Researcher: The target is maltose O-acetyltransferase from Pseudomonas sihuiensis: MLIKVKGAILSVKDFIKHRLYGAPGYFASNVFSLTPSFRLVNFLLRLLGNEIGNGVTIHHGVYFTLPFRLEIGENSTVNAKSFLDTRMGIKIGANTMIGRESQIYTLTHHVNDDYFATTGAGVEIGDYVVIFPGVKIMPGVKVGNGAVVYPGAVVCRDVDENSIVGGVPARVIGERQSNKEYVLSYNMFWGV

The starting design is a 63-residue minibinder: MSDDEFTPEELYAFGDENGLTEEFVEVILKLAQTSPADYTDEQWAELLEAFQKNGEYMLRQNQ

Predicted starting complex, target first:
Amino acid sequence: MLIKVKGAILSVKDFIKHRLYGAPGYFASNVFSLTPSFRLVNFLLRLLGNEIGNGVTIHHGVYFTLPFRLEIGENSTVNAKSFLDTRMGIKIGANTMIGRESQIYTLTHHVNDDYFATTGAGVEIGDYVVIFPGVKIMPGVKVGNGAVVYPGAVVCRDVDENSIVGGVPARVIGERQSNKEYVLSYNMFWGV
Amino acid sequence: MSDDEFTPEELYAFGDENGLTEEFVEVILKLAQTSPADYTDEQWAELLEAFQKNGEYMLRQNQ
């Protein structure tokens, strides 16, 4: 069944979830950003139908535009004050780090469109990816397994597996040489 | 059952420490035994309203 809401065509289920857009979503997102317990945040996100792997840590101040359409693989971390625009979906693999104050966008506008049309596409980040602090990832980007994104980079294009990218806009600056024999952990004895 | 599940006692205790109201926890406990894939539209509306209200409460507590 489809219905029209604010000029968009939605299923009934999408309409119910769409009620969180804007100020209602801001209020709801604060349950997650103000709850310091990783275990509790993960539990609440799963209760809303998100796929959250074991050992995931979502730090304080992380904001979701919607508490839906989020997949995070085991042991991954989203560090403090990151912004996750989940509206078109975000998938993060296992053992991946999202650095502090990073931003992931899934909606934007066509600047050359006469009607300033909204466009978007989900973001996919693979396994064993390292996203350093302050990184911005644009809609539709796919970051391959083992890739590294250096601090402050703005990623406008896909990042190949095991590539190291940096800059604004981000460009390839090297290739990762690690065998990635770690399991990411908040209290990892050996690397923290 | 798993490290990521809460007993009612744990949820009330953690909730109190984290600013989750008893009303919020009661809604959560009611729905914890149901898969999100099986929620009715009314259950979704109740759950989303609970999140919105508790989020607003938490913001007031931090102002």

Where do they meet?

Modeller: On a mostly helical, hydrophobic stretch of the target that includes Val31, Phe32, Leu40, Phe43, Leu44, Leu47 and Leu48, with charges supplied by Arg19, Arg39 and Arg46. The binder covers it with three helices and the adjoining loops. All structures and binding changes here are computational predictions, not observations.

Researcher: What does glutamate in place of Ala45 do? That alanine, in the binder's third helix, only grazes target Ile16 and Arg19.

Modeller: The candidate outperforms the start in silico and becomes the reference, the design that further mutations build on and are compared with. Glu45 forms a salt bridge with target Arg19, and binder Asn18 gains a hydrogen bond to the backbone of target Ser37. A polar side chain probably suits this spot beside an arginine.

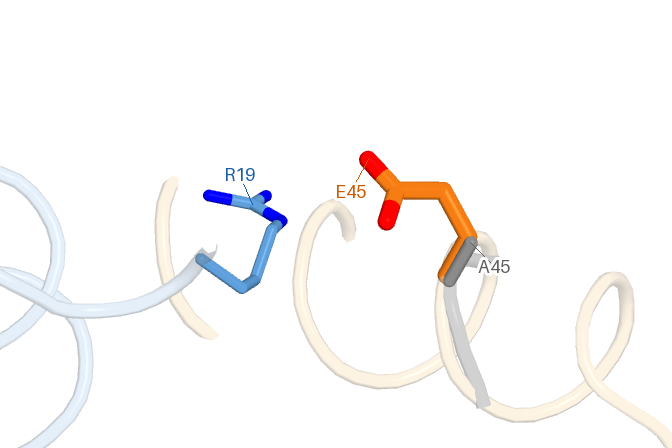
Glutamate in place of Ala45 near target Arg19, with the old side chain gray, the new one orange and target residues blue. Here and below, any dashes link polar atoms that lie close in one sampled model; a bond that most other predictions lack is treated as absent in the text.

Researcher: And phenylalanine in place of Leu11, which rests on target Phe43 from the first helix?

Modeller: It underperforms the reference in silico. The ring touches target Leu40 as well as Phe43, so the contacts alone don't explain the setback.

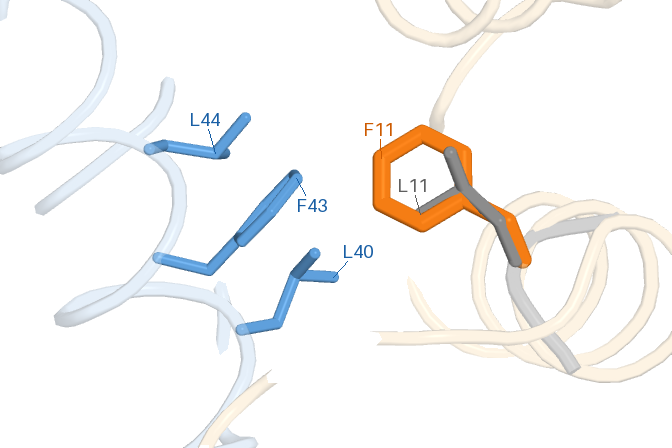
Phenylalanine in place of Leu11, with target Leu40, Phe43 and Leu44.

Researcher: Take glutamate in place of Pro36 together with methionine in place of Phe51. The loop proline touches target Leu47 and Gly49, while the third-helix phenylalanine lies among target Ala28, Val31, Phe32, Leu44 and Leu48.

Modeller: In silico, the pair underperforms. Glu36 meets target Leu48 and Gly49, and neither Met51 nor binder Phe24 reaches target Leu44. Looser hydrophobic packing or the loss of proline's rigidity could be responsible, but the two can't be separated.

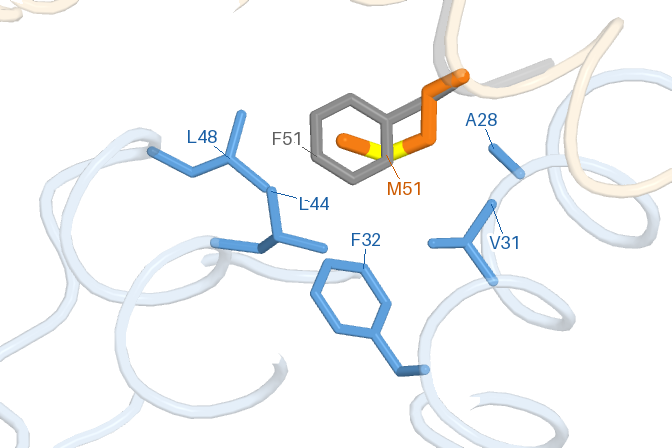
Methionine in place of Phe51, with target Ala28, Val31, Phe32, Leu44 and Leu48.

Researcher: What about lysine in place of Ser35, a loop residue with no lasting target contact?

Modeller: That candidate underperforms in silico. Lysine finds no steady partner either, so the interface offers no explanation.

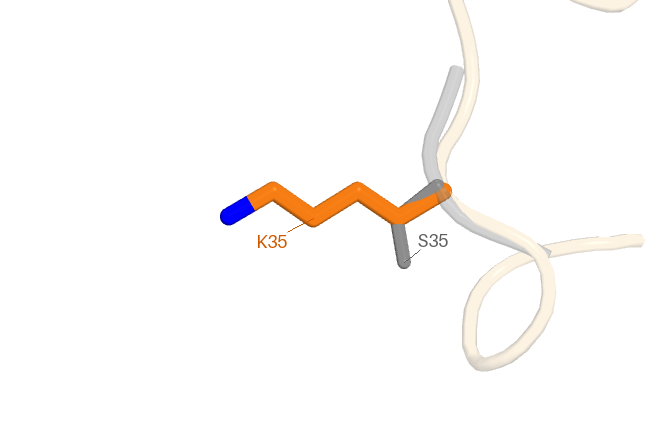
Lysine in place of Ser35, with no target residue near enough to draw.

Researcher: Binder Leu20, in the loop after the first helix, leans on target Leu40. How does tyrosine fare in its place?

Modeller: It outperforms in silico and joins Glu45 in the reference. Tyr20 contacts target Val31, Leu40 and Leu44 and hydrogen-bonds to target Thr35. Binder Phe24 also reaches target Val31, though binder Asn18 loses its hydrogen bond. The ring likely covers more hydrophobic surface while the hydroxyl finds a polar partner.

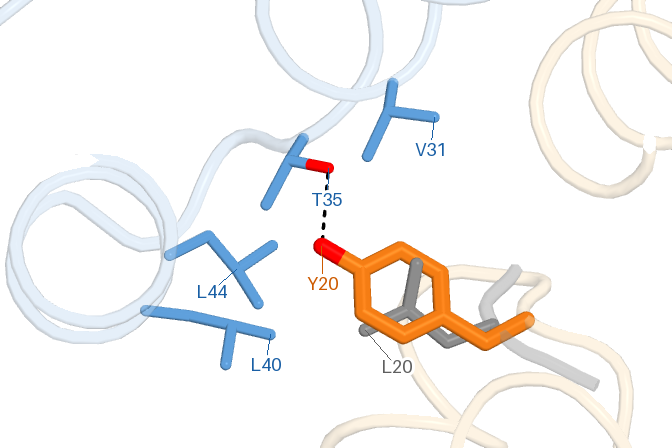
Tyrosine in place of binder Leu20, with target Val31, Thr35, Leu40 and Leu44.

Researcher: Consider methionine in place of Phe6, plus tryptophan in place of Asp41. Phe6, in the opening loop, lies against target Arg39, Leu40 and Phe43, and Asp41, in the third helix, against target Val12 and Ile16.

Modeller: This underperforms by a wide margin in silico. Met6 misses target Leu40, and Trp41 merely brushes target Arg19. Binder Tyr20 also loses target Leu44, and binder Gln52 loses a hydrogen bond to target Arg19. Two areas seem disturbed, so this candidate can't single out either mutation.

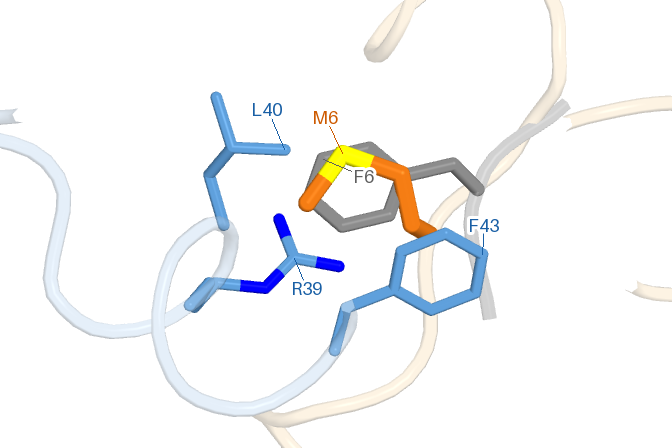
Methionine in place of Phe6, with target Arg39, Leu40 and Phe43.

Researcher: And methionine in place of Tyr20, the residue spanning target Val31, Thr35, Leu40 and Leu44?

Modeller: Methionine underperforms in silico. Like the original leucine, it touches only target Leu40, which suggests that being hydrophobic isn't enough without tyrosine's broad ring or hydroxyl.

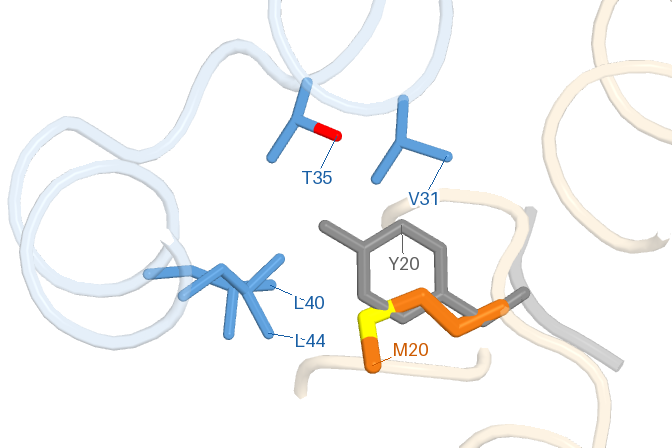
Methionine in place of Tyr20, with target Val31, Thr35, Leu40 and Leu44.

Researcher: What happens with isoleucine in place of binder Leu48? From the third helix, that leucine contacts target Ile16, Arg19, Leu20 and Phe68.

Modeller: The candidate heavily underperforms in silico. Ile48 keeps only target Leu20, while binder Asp41 loses target Ile16 and binder Gln52 its bond to target Arg19. The two side chains are the same size, but isoleucine branches nearer the backbone, which probably fits this site and the helix less well.

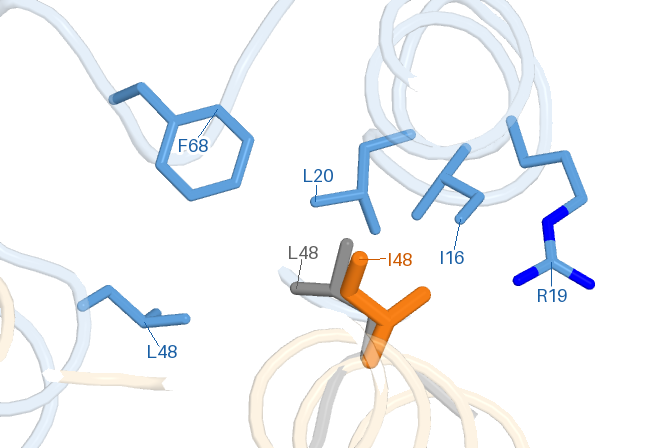
Isoleucine in place of binder Leu48, with target Ile16, Arg19, Leu20, Leu48 and Phe68.

Researcher: How about asparagine in place of Asp4, a loop residue that just skims target Arg39 in the reference?

Modeller: The two are about level in silico, so the reference stays. Asn4 hydrogen-bonds to target Arg46 and Asn54, and binder Asp3 meets target Arg39, but binder Ile28 leaves target Phe43. Hydrogen bonds may add little here because water competes for them.

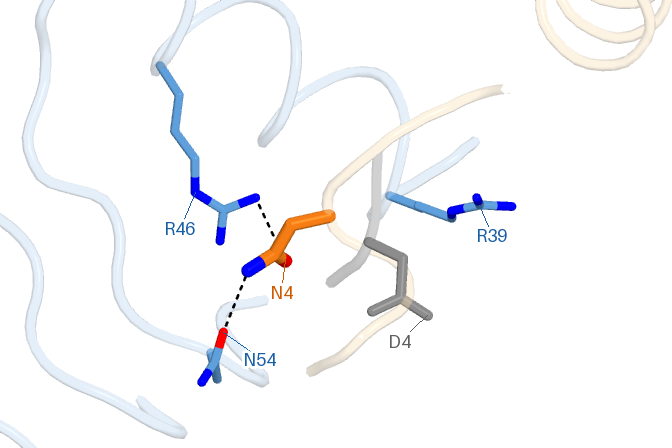
Asparagine in place of Asp4, with target Arg39, Arg46 and Asn54.

Researcher: Glu49, in the third helix, hardly reaches target Arg19. What does tyrosine do in its place?

Modeller: It makes little difference in silico and isn't kept. Binder Glu45 picks up target Ile16, but Tyr49 has no stable contact, so it probably lies outside the working interface.

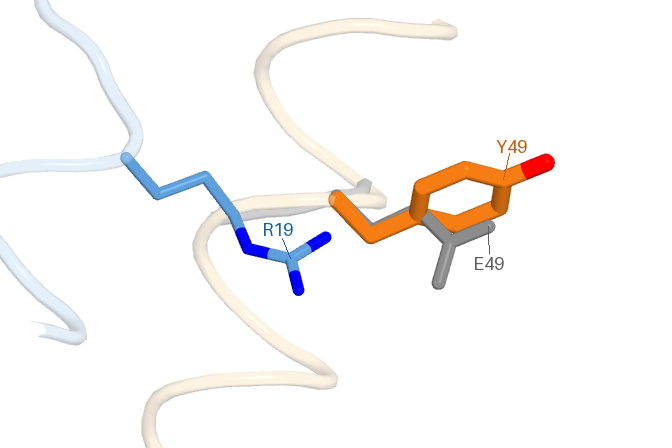
Tyrosine in place of Glu49, with target Arg19.

Researcher: And valine in place of Trp44, which presses on target Ile16, Leu48 and Phe68 from the same helix?

Modeller: In silico it underperforms sharply. Val44 touches only target His18, binder Asp41 loses target Ile16, and the Glu45 salt bridge disappears. Valine is likely too small to span the surface that tryptophan covers.

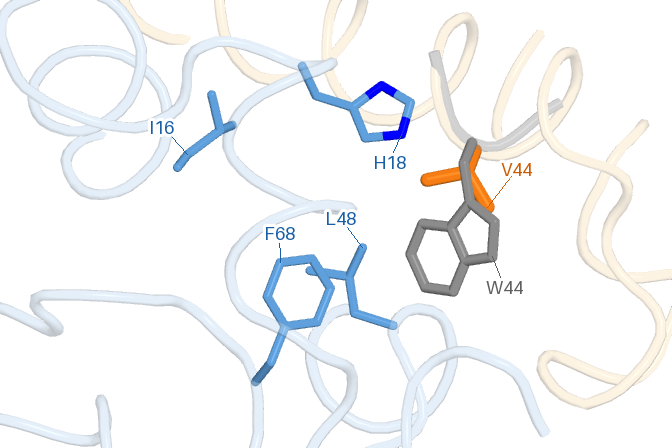
Valine in place of Trp44, with target Ile16, His18, Leu48 and Phe68.

Researcher: What of serine in place of Glu45, the salt-bridge partner of target Arg19?

Modeller: It roughly matches the reference in silico, and Glu45 stays. Serine only grazes target Ile16, and binder Ile28 loses target Phe43. The salt bridge thus looks dispensable, and polarity may matter more than charge.

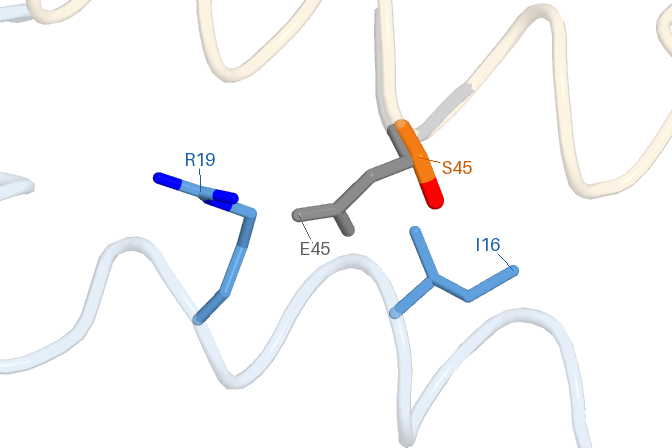
Serine in place of Glu45, with target Ile16 and Arg19.

Researcher: Take two loop mutations, phenylalanine in place of Asp3 and arginine in place of Tyr39. Asp3 has a salt bridge with target Arg46, and Tyr39 hydrogen-bonds to the backbone of target Leu47.

Modeller: Together they outperform in silico, and both enter the reference. The binder's new Arg39 keeps that backbone bond and also lies against target Leu47, which binder Pro36 stops touching. Phe3 gives up the salt bridge and has no persistent contact. Arginine's long side chain may help by both packing and bonding, but neither mutation can be credited alone.

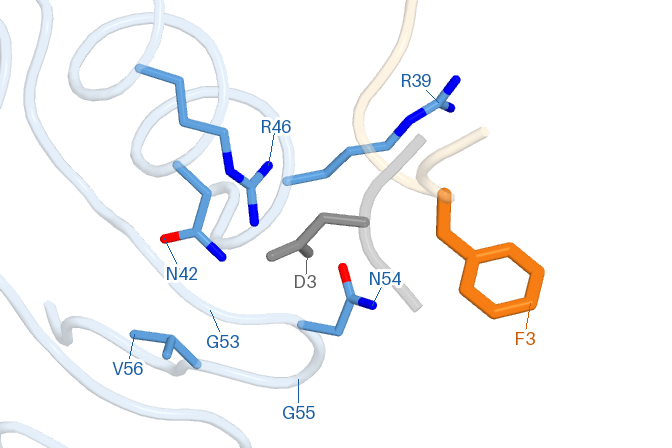
Phenylalanine in place of Asp3, with target residues including Arg39, Asn42, Arg46 and Asn54.

Researcher: And isoleucine in place of Glu49, with its faint contact to target Arg19?

Modeller: The result is essentially unchanged in silico, so Glu49 remains. Isoleucine makes the same faint contact, again suggesting a peripheral position.

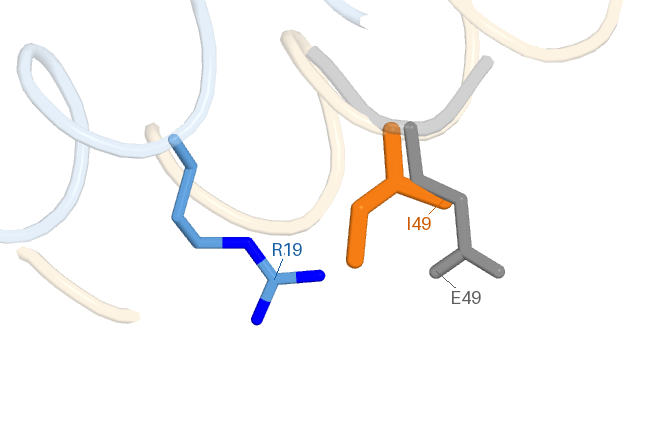
Isoleucine in place of Glu49, with target Arg19.

Researcher: What does methionine in place of Phe6 do by itself? The ring still sits on target Arg39, Leu40 and Phe43.

Modeller: It underperforms greatly in silico. Met6 retains target Leu40 and Phe43 but loses target Arg39, which binder Phe3 now touches. In both candidates carrying it, methionine holds only part of this patch, so a flat aromatic ring seems needed to cover it.

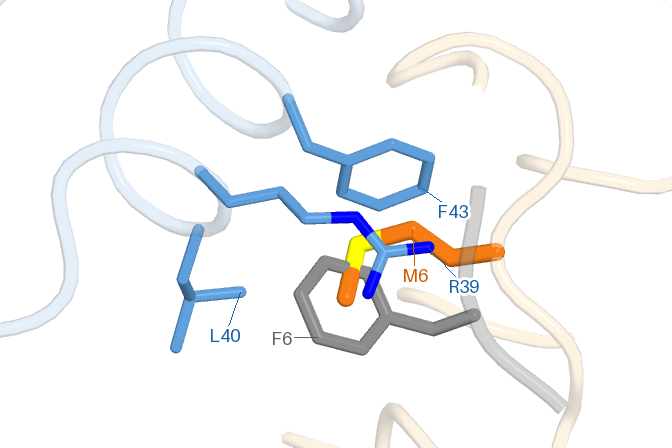
Methionine in place of Phe6, with target Arg39, Leu40 and Phe43.

Researcher: Glu45 now rests against target Phe15 and Arg19, keeping its salt bridge. How does aspartate fare in its place?

Modeller: About the same in silico, and it isn't adopted. Asp45 preserves the bridge without the packing, and binder Leu48 loses target Leu20. The position appears to accept polar residues of different lengths.

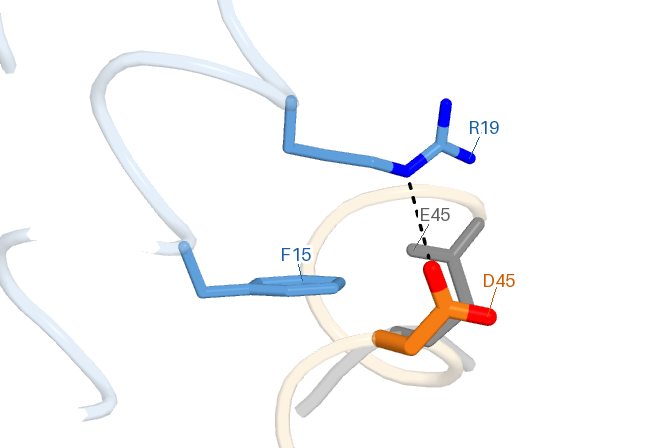
Aspartate in place of Glu45, with target Phe15 and Arg19.

Researcher: And methionine in place of Gly15, which scarcely meets target Leu40 from the first helix?

Modeller: That one underperforms in silico. Met15 settles on target Leu40, but binder Phe6, Asn18 and Tyr20 lose target Leu40, Thr35 and Val31, respectively. The added bulk probably crowds its neighbours.

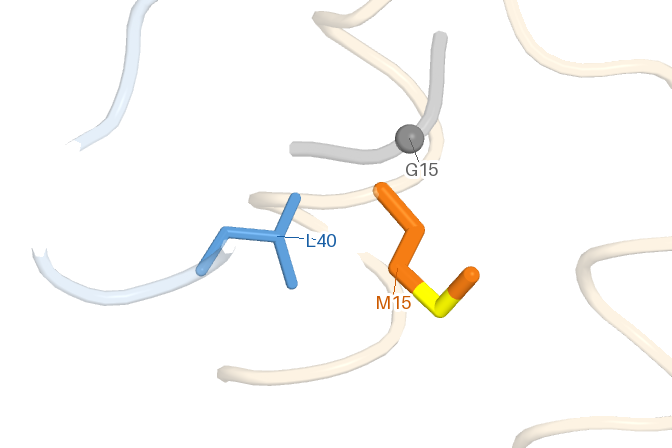
Methionine in place of Gly15, with target Leu40.

Researcher: Consider methionine in place of Tyr20 with tyrosine in place of Phe51. Tyr20 contacts target Val31, Thr35, Leu40 and Leu44, and Phe51 contacts target Ala28, Val31, Phe32, Leu44 and Leu48.

Modeller: The combination underperforms in silico. Met20 keeps only target Leu40 and Leu44. Tyr51 hydrogen-bonds to the backbone of target Leu44 but loses target Ala28, and binder Gln52 parts from target Arg19 and Phe27. Since Met20 also underperforms alone, it may account for the result, leaving Tyr51's effect uncertain.

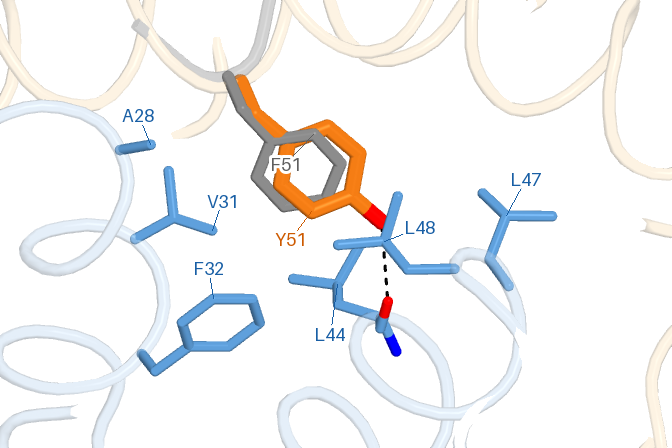
Tyrosine in place of Phe51, with target Ala28, Val31, Phe32, Leu44, Leu47 and Leu48.

Researcher: Which design comes out best overall?

Modeller: The one carrying Phe3, Tyr20, Arg39 and Glu45. It far outperforms the start in silico, and its interface is predicted with confidence. Its sequence is: MSFDEFTPEELYAFGDENGYTEEFVEVILKLAQTSPADRTDEQWEELLEAFQKNGEYMLRQNQ

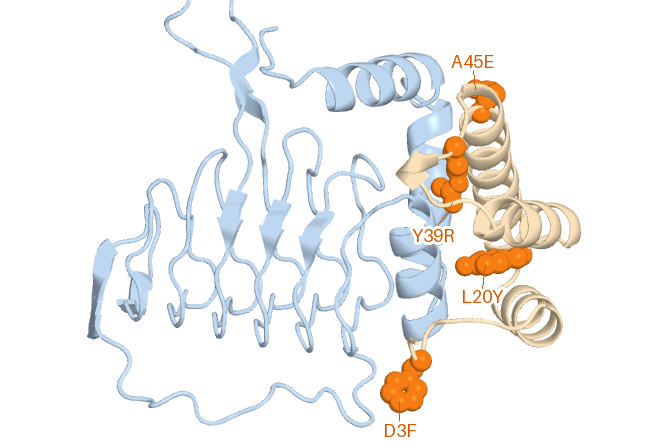
The final complex, with the target pale blue, the binder pale orange and side chains that differ from the start as orange spheres.

Researcher: So what does this target want from a binder?

Modeller: The predictions favor large, closely fitting hydrophobic side chains at the main anchors. Binder Phe6 lays a ring across target Arg39, Leu40 and Phe43. Trp44 covers target Leu48 and Phe68, and binder Leu48 fits against target Arg19, Leu20 and Phe68. At binder position 20 they favor tyrosine, which combines broad packing with a hydrogen bond to target Thr35. Binder Phe51 also sits in the hydrophobic patch, though no candidate changes it alone.

Around those anchors, the predictions favor a polar residue at binder position 45, with glutamate, aspartate and serine about equal, and binder Arg39 together with Phe3. Positions 4 and 49 tolerate the substitutions tried. The predictions argue against replacing the rings at 6, 20 and 44 with aliphatic side chains, putting isoleucine at 48 or lysine at 35, and adding bulk at 11 or 15, even where that creates a new contact.